The target is the 16S rRNA (guanine(966)-N(2))-methyltransferase RsmD from Verrucomicrobiota.

Target sequence: MRITGGTARGISLKTPKGDHTRPATDRMRESLFSSLGSGIEDCRVADLFAGTGSYGLEALSRGAASASFFETDRHALTCLKQNVQAVLRSCQLDTSVAKVVARDVFSLDVNSPAYDLVFLDPPYHTIETDLARIFEKAVEPISLPDARAIVEIPGNLEPSLSGWELIKRLGKVGKGKPTVAIFQRS

Starting minibinder sequence: MVEELRRKIAQDLATLRRLARHIAAYLGGDRKMTPEAFALMVERFRRVYEKVRRTERELRREERRER

Here is the predicted structure of the unmutated complex.
């Protein structure tokens, strides 16, 4: 797994299991960010369920103004902190532009909308059962009025989210393989 | 190169239009966003506008080079 574009292109990201980078995962992230284009630049980013931080770190490499990474798993947090350091160093960015927040996304202060761009990659079983609740309880309270939300979704699911318009979906819809959906807040 | 720069400008102009709509709603009395969120949207408007101006200068240079 590595940063696919921008100033930190080619930086390898550590993973909890030490797994080799999967080309298909890197290709999907590259396709997503190419599609977002200049719309990444100067965004305030939230990476919910950050894991290794690949989405938020790719955004920083491509010119996002800041990124907050939300993760609670201790093994993931260890990798995430190392990855943040490596990418910030490569981009020559101040440490203040990236925050690692070791808190449950459902326990955040709901009166502080701050983000233009929100990435979500929750476990697939959570997507199947709770995606609308995640939007209502976690995404919407932290999102600015013109925010976009980017959600990794199994291709066999068709989400419907009140208050958000599906702008684009990358990947093969109708199969169980991952797709990435871009939603614009209405 | 010229078409890529035009796409970037089109994308950024669309962003400015969305931000302008929300900024105008706030100034018109809609208080669905906080003053802090409003300040963030205004700052982003300014930065995106400056980026459009830089990209337009680059586009003019590339158009001359292709002639």
């Amino acid at each position: 797994m590595r940063i696919t574009g921008g100033t930190a292109r080619g930086i390898s990201l550590k993973t909890p299991k030490g797994d080799h980078t999967r080309p298909a995962t890197d290709r999907m992230r590259e396709s997503l960010f190419s599609s977002l284009g200049s719309g990444i630049e100067d965004c305030r980013v939230a990476d919910l369920f950050a894991g290794t931080g690949s989405y938020g770190l790719e955004a920083l490499s491509r010119g996002a103004a800041s990124a907050s990474f939300f993760e609670t798993d201790r093994h993931a947090l260890t990798c995430l902190k190392q990855n943040v350091q490596a990418v910030l160093r490569s981009c020559q960015l101040d440490t203040s532009v990236a925050k690692v927040v070791a808190r449950d996304v459902f326990s955040l202060d709901v009166n502080s909308p701050a983000y233009d761009l929100v990435f979500l990659d929750p476990p697939y079983h959570t997507i199947e059962t709770d995606l609308a609740r995640i939007f209502e309880k976690a995404v919407e309270p932290i999102s600015l009025p013109d925010a976009r939300a980017i959600v990794e979704i199994p291709g066999n699911l068709e989400p419907s989210l009140s208050g958000w318009e599906l702008i684009k979906r990358l990947g093969k819809v109708g199969k169980g393989k991952p797709t990435v959906a871009i939603f614009q807040r209405s | 190169m010229v078409e890529e720069l035009r796409r970037k400008i089109a994308q950024d102009l669309a962003t400015l239009r969305r931000l302008a709509r929300h900024i105008a709603a706030y100034l018109g009395g809609d208080r669905k966003m906080t003053p802090e969120a409003f300040a963030l949207m205004v700052e982003r408007f300014r930065r995106v506008y400056e980026k459009v101006r830089r990209t337009e200068r680059e586009l003019r240079r590339e158009e001359r080079r292709e002639r």

All structures and binding outcomes here are computational predictions, not laboratory measurements.

## Trial 1: R44→L

The mutation R44→L, in the binder's second helix, scores far below the starting design, which remains the baseline. The arginine forms salt bridges with target D116 and D146, despite lying near the target's positive R148. With leucine, the binder has no reliable placement, probably because a hydrocarbon side chain cannot pair with either aspartate.

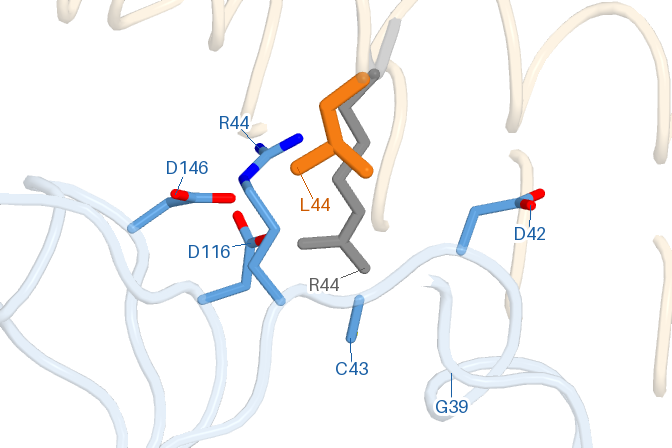
Binder R44→L overlaid on the earlier pose, with the old side chain gray, the new one orange, and target residues including D116 and D146 blue. Each close-up shows one of several predicted models, with close polar atoms joined by dashes; only those that persist from model to model count as bonds in the text.

## Trial 2: L19→H

Predicted binding is reduced by L19→H in the binder's first helix. The leucine only grazes target D146, yet histidine leaves the binder's position uncertain. So faint a contact does not explain the loss, though leucine may help support the helix itself. L19 stays.

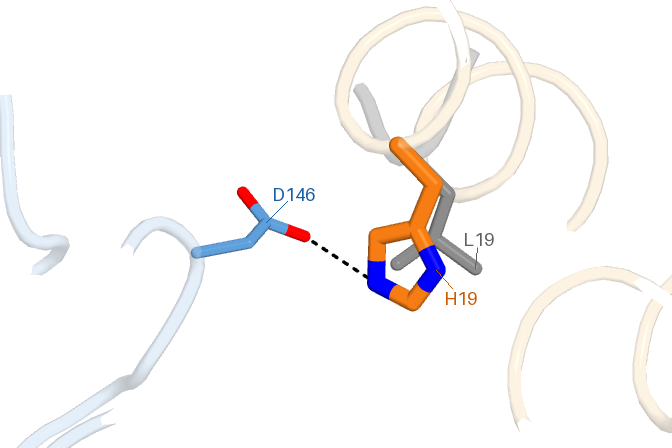
Binder L19→H beside target D146.

## Trial 3: L40→E

With L40→E in its second helix, the binder scores below the baseline. The leucine rests against target R44 and shares a backbone hydrogen bond with it. Glutamate might seem a natural partner for that arginine, but no dependable bound arrangement emerges. The site may value a nonpolar surface more than an opposite charge, and the mutation is dropped.

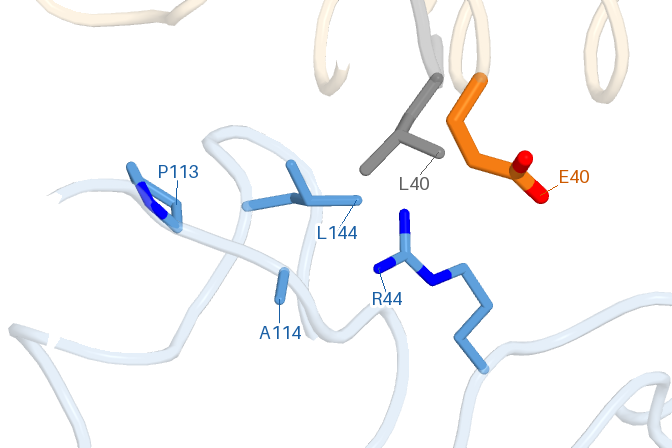
Binder L40→E with target R44, P113, A114 and L144.

## Trial 4: T34→P

T34→P, in the loop between the binder's helices, improves predicted binding and enters the baseline. Threonine only brushes target N111, whereas proline settles against target P113. The two rings offer each other compact nonpolar surfaces, and proline's restricted backbone may also steady the loop.

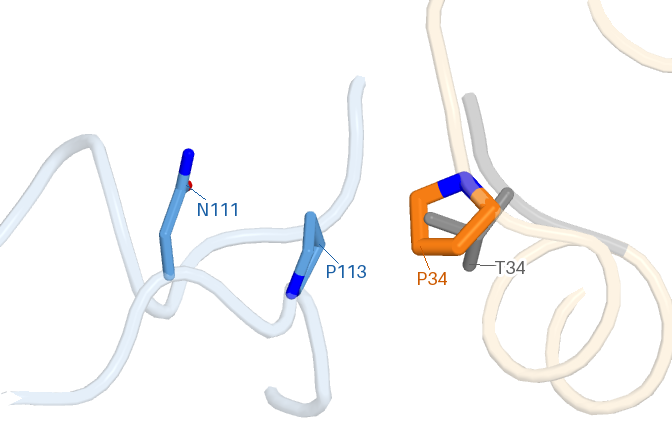
Binder T34→P near target N111 and P113.

## Trial 5: D12→I

The first-helix mutation D12→I is inferior by the score and is set aside. Aspartate hydrogen-bonds to target S38, while isoleucine, with no polar group, finds no lasting partner. The salt bridge from binder K8 to target E41 also disappears, suggesting that D12 helps position this stretch of helix.

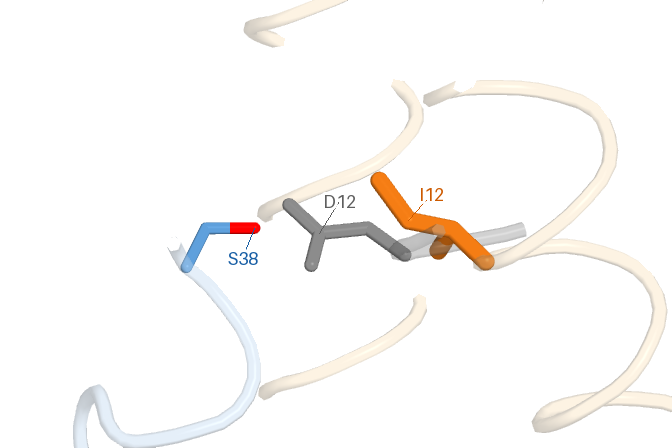
Binder D12→I beside target S38.

## Trial 6: K8→S and R18→N

Together, K8→S and R18→N in the binder's first helix score below the baseline. Serine hydrogen-bonds to target S38 but gives up lysine's salt bridge with target E41. Asparagine avoids the like charge of target R148, but only skims target D146 and Q184, where arginine lies against Q184.

Elsewhere, binder R31 meets target P145, binder R44 comes close to target R148, and binder K51 loses its hydrogen bond to the target S38 backbone. The losses seem to outweigh the gains, but neither mutation can be blamed alone, and neither is kept.

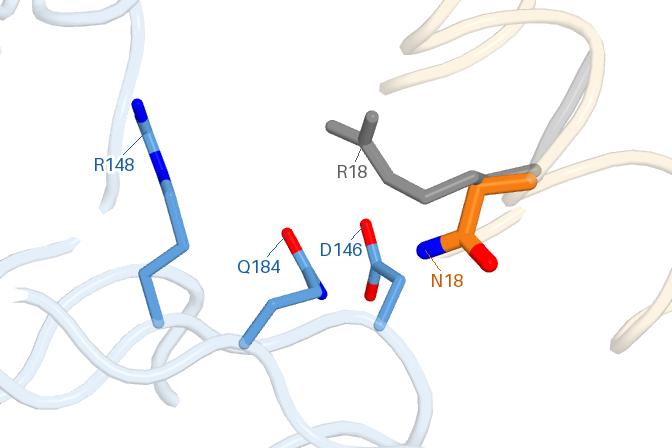
Binder R18→N with target D146, R148 and Q184.

## Trial 7: L40→Y

L40→Y in the binder's second helix scores above the baseline and is carried forward with P34. Leucine at this stage touches target R44 and A114. Tyrosine lies against target R44, D116 and L144 and hydrogen-bonds to D116. Its likely advantage is that it supplies both a broad, uncharged ring for packing and a hydroxyl for the aspartate.

The gain comes even though binder L19, A37 and K51 lose their packing against target D146, P113 and E41, respectively.

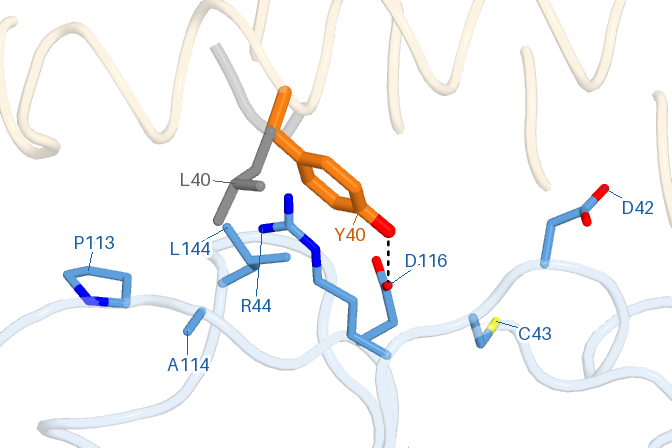
Binder L40→Y among target residues including R44, A114, D116 and L144.

## Trial 8: K8→M and R44→M

Predicted binding is sharply reduced when K8→M in the first helix accompanies R44→M in the second, so both are discarded. In the baseline, binder K8 makes only glancing contact with target S38 and E41, while binder R44 bridges to target D116 and D146. The variant cannot be placed with confidence. Losing the charge at position 44 is the likelier cause, given trial 1, although the pair does not isolate it.

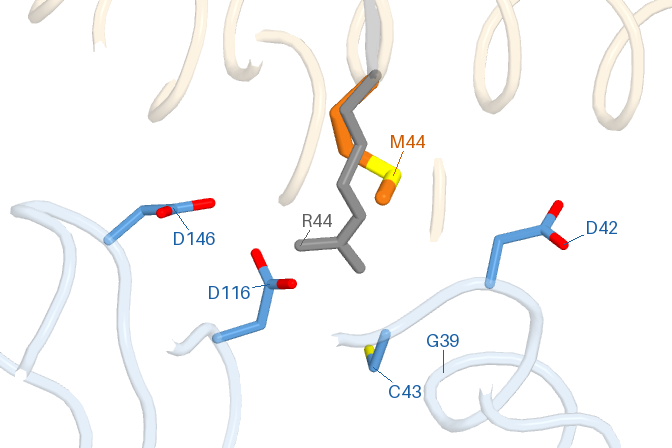
Binder R44→M near target D42, C43, D116 and D146.

## Trial 9: Q11→N

Q11→N in the binder's first helix scores far below the baseline. Glutamine hydrogen-bonds to the backbone of target S35 and S38 and to the S38 side chain. Asparagine holds no steady contact, and renewed packing of binder L19 on target D146 does not compensate. Both residues carry an amide, but asparagine is one methylene shorter, so reach appears to be decisive. Q11 stays.

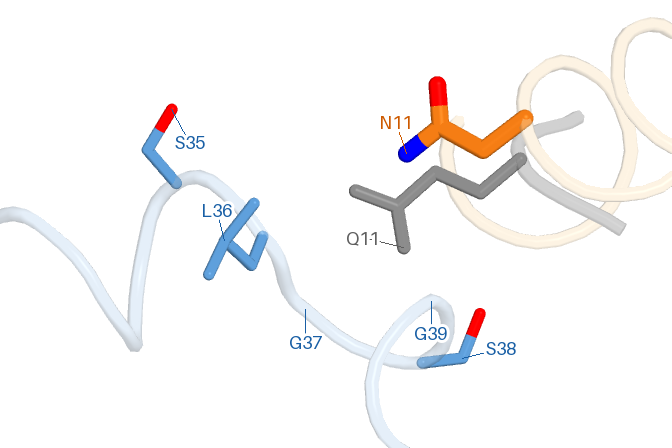
Binder Q11→N along target residues S35 to G39.

## Trial 10: Y40→L and R64→A

Combining the reversal Y40→L with R64→A, both in the second helix, gives a design inferior by the score, and the baseline stands. Leucine contacts target R44, A114 and L144 but loses tyrosine's packing and hydrogen bond with target D116. Binder L19 and A37 regain their contacts with target D146 and P113.

Position 64 does not engage the target in either form. That and trial 7 point toward the loss of tyrosine, although an effect of R64→A cannot be excluded.

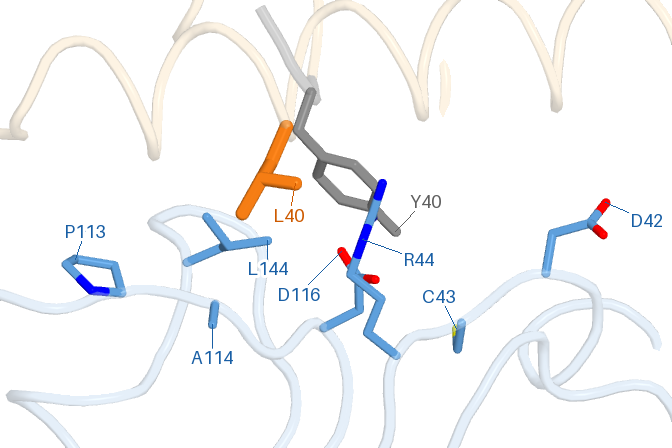
Binder Y40→L with target R44, A114, D116 and L144.

## Trial 11: P34→W

The loop mutation P34→W greatly reduces predicted binding, so proline is retained. Tryptophan spreads across target N111, S112 and P113, whereas proline meets only P113, so the contacts alone do not account for the drop. Proline's advantage over both threonine and tryptophan may lie in how it shapes the binder's loop.

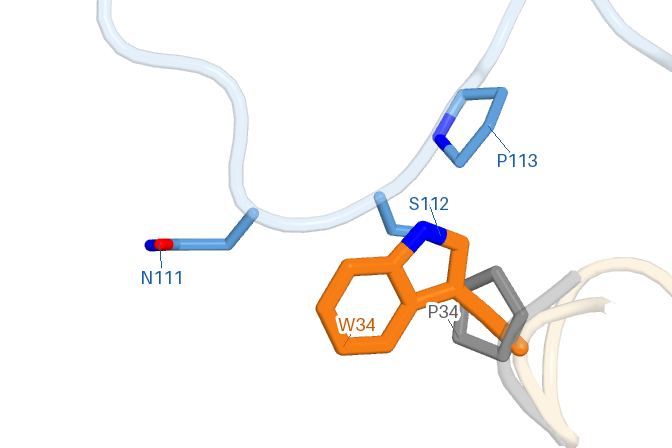
Binder P34→W against target N111, S112 and P113.

## Trial 12: R31→E and R44→K

A binder with R31→E in the loop and R44→K in the second helix is superior by the score and becomes the baseline. Position 31 has no lasting target contact before or after. Lysine at 44 gives up arginine's packing on target D116 but preserves the salt bridges to target D116 and D146, and binder L19 again rests on D146.

Unlike leucine and methionine, lysine keeps the positive charge that this site appears to need. Which of the two mutations supplies the gain remains unresolved.

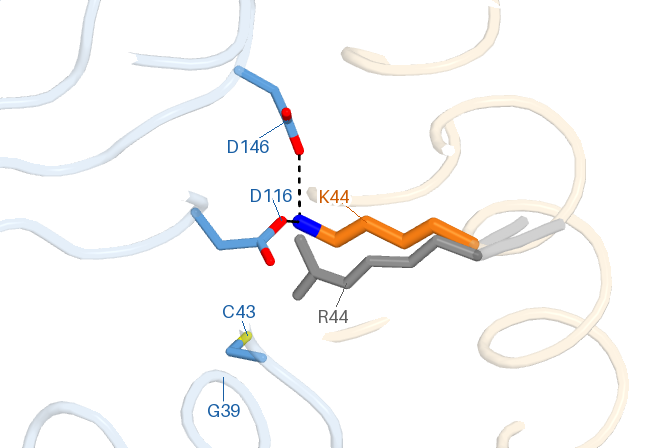
Binder R44→K with target G39, C43, D116 and D146.

## Trial 13: M41→L and K51→R

Predicted binding is essentially unchanged by M41→L and K51→R in the second helix, and neither is adopted. Leucine sits more fully on target P145 than methionine does. Arginine preserves lysine's salt bridge to target E41 and hydrogen bond to the target S38 backbone, and adds packing on S38. Binder R47 also meets target D42. These conservative swaps seem to maintain what matters, with no evident benefit from the extra contact.

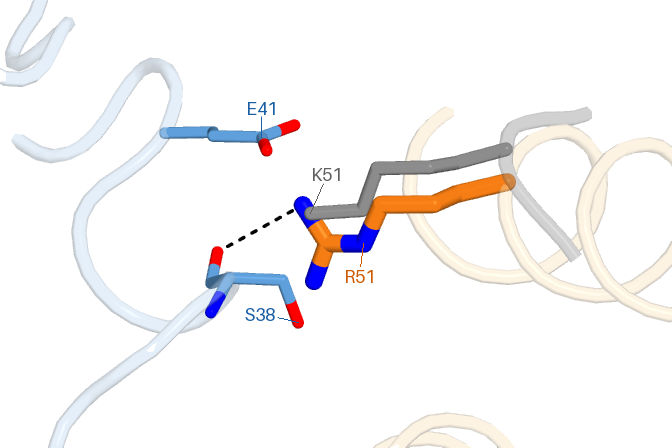
Binder K51→R beside target S38 and E41.

## Trial 14: Y40→K

With Y40→K, the binder scores far below the baseline, which keeps its tyrosine. The ring's packing on target R44, D116 and L144 and the hydrogen bond to D116 give way to an uncertain placement. Lysine could in principle pair with D116, but it lacks a flat surface and would bring positive charge near target R44. Since glutamate also loses here, the site probably prefers an uncharged side chain.

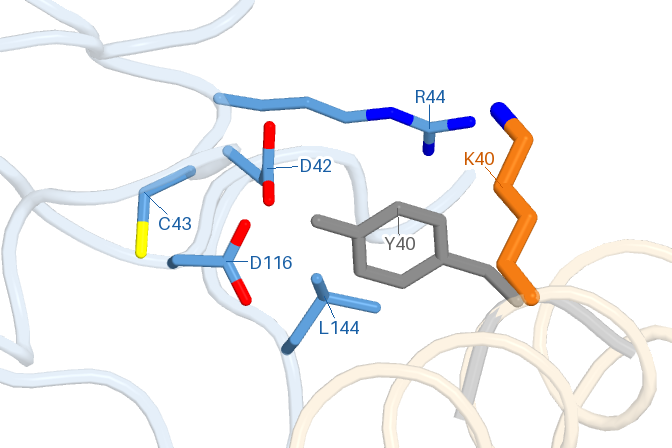
Binder Y40→K overlaid on the earlier pose, with target R44, D116 and L144.

## Trial 15: K51→T

K51→T in the second helix reduces predicted binding and is not kept. Threonine, short and neutral, loses both the salt bridge to target E41 and the hydrogen bond to the target S38 backbone. Binder Q11 also lets go of the target S35 backbone. A new hydrogen bond from binder K8 to target S38 and a salt bridge from binder R47 to target D42 apparently cannot make up the difference.

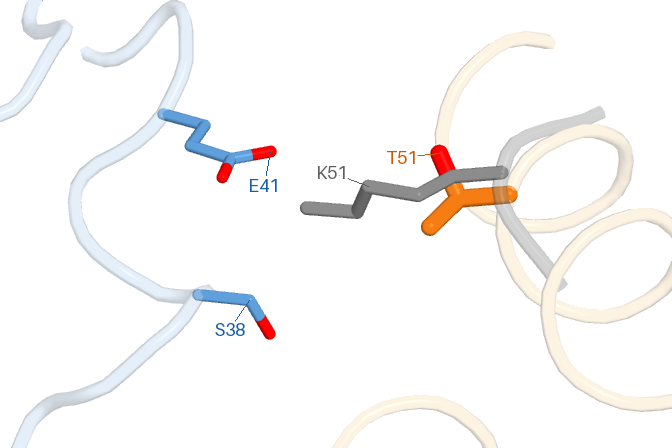
Binder K51→T near target S38 and E41.

## Trial 16: Y49→T and K51→R

The second-helix pair Y49→T and K51→R scores about level with the baseline, which stays as it is. Neither residue at position 49 holds a target contact. Arginine again keeps lysine's polar interactions, this time also packing against both target S38 and E41, while binder R47 touches target D42. With trials 13 and 15, this suggests that position 51 needs length and positive charge, which either lysine or arginine can provide.

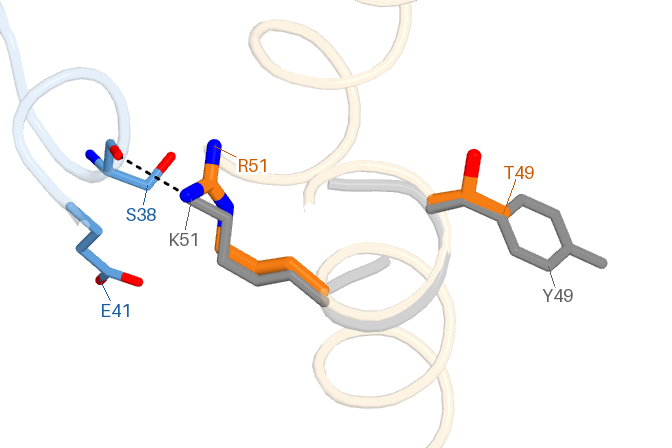
Binder K51→R and Y49→T, with target S38 and E41.

## The final design

The best design comes from trial 12. It carries R31→E, T34→P, L40→Y and R44→K, scores far above the starting design, and has a confidently predicted interface.

Final sequence: MVEELRRKIAQDLATLRRLARHIAAYLGGDEKMPPEAFAYMVEKFRRVYEKVRRTERELRREERRER

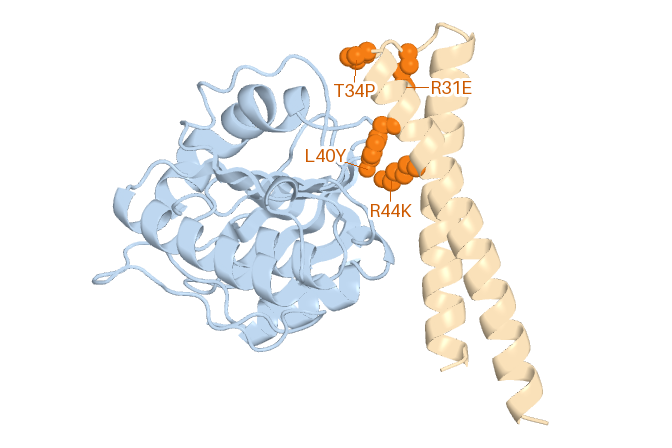
The final complex, with the target pale blue, the binder pale orange, and side chains that differ from the start as orange spheres.

## What this target wants from a binder

On the binder's second helix, the predictions favor a positive side chain at 44 to pair with target D116 and D146. They favor tyrosine at 40, covering target R44 and L144 while hydrogen-bonding to D116, and lysine or arginine at 51 to reach target E41 and the S38 backbone.

On the first helix, they favor glutamine at 11 for the backbone of target S35 and S38, a hydrogen-bond acceptor such as aspartate at 12 for S38, and leucine at 19 beside target D146. Binder K8 and R18 meet target E41 and Q184, respectively, though neither is tested alone. In the loop, proline at 34 is preferred against target P113. Binder H22 and M33 contact target P145, and binder E36 hydrogen-bonds to target S112, but their importance is untested.

The changes to avoid, by these predictions, are a nonpolar residue at binder position 44 or 12, a charge of either sign at 40, a shorter side chain at 11 or 51, histidine at 19, and bulky tryptophan at 34.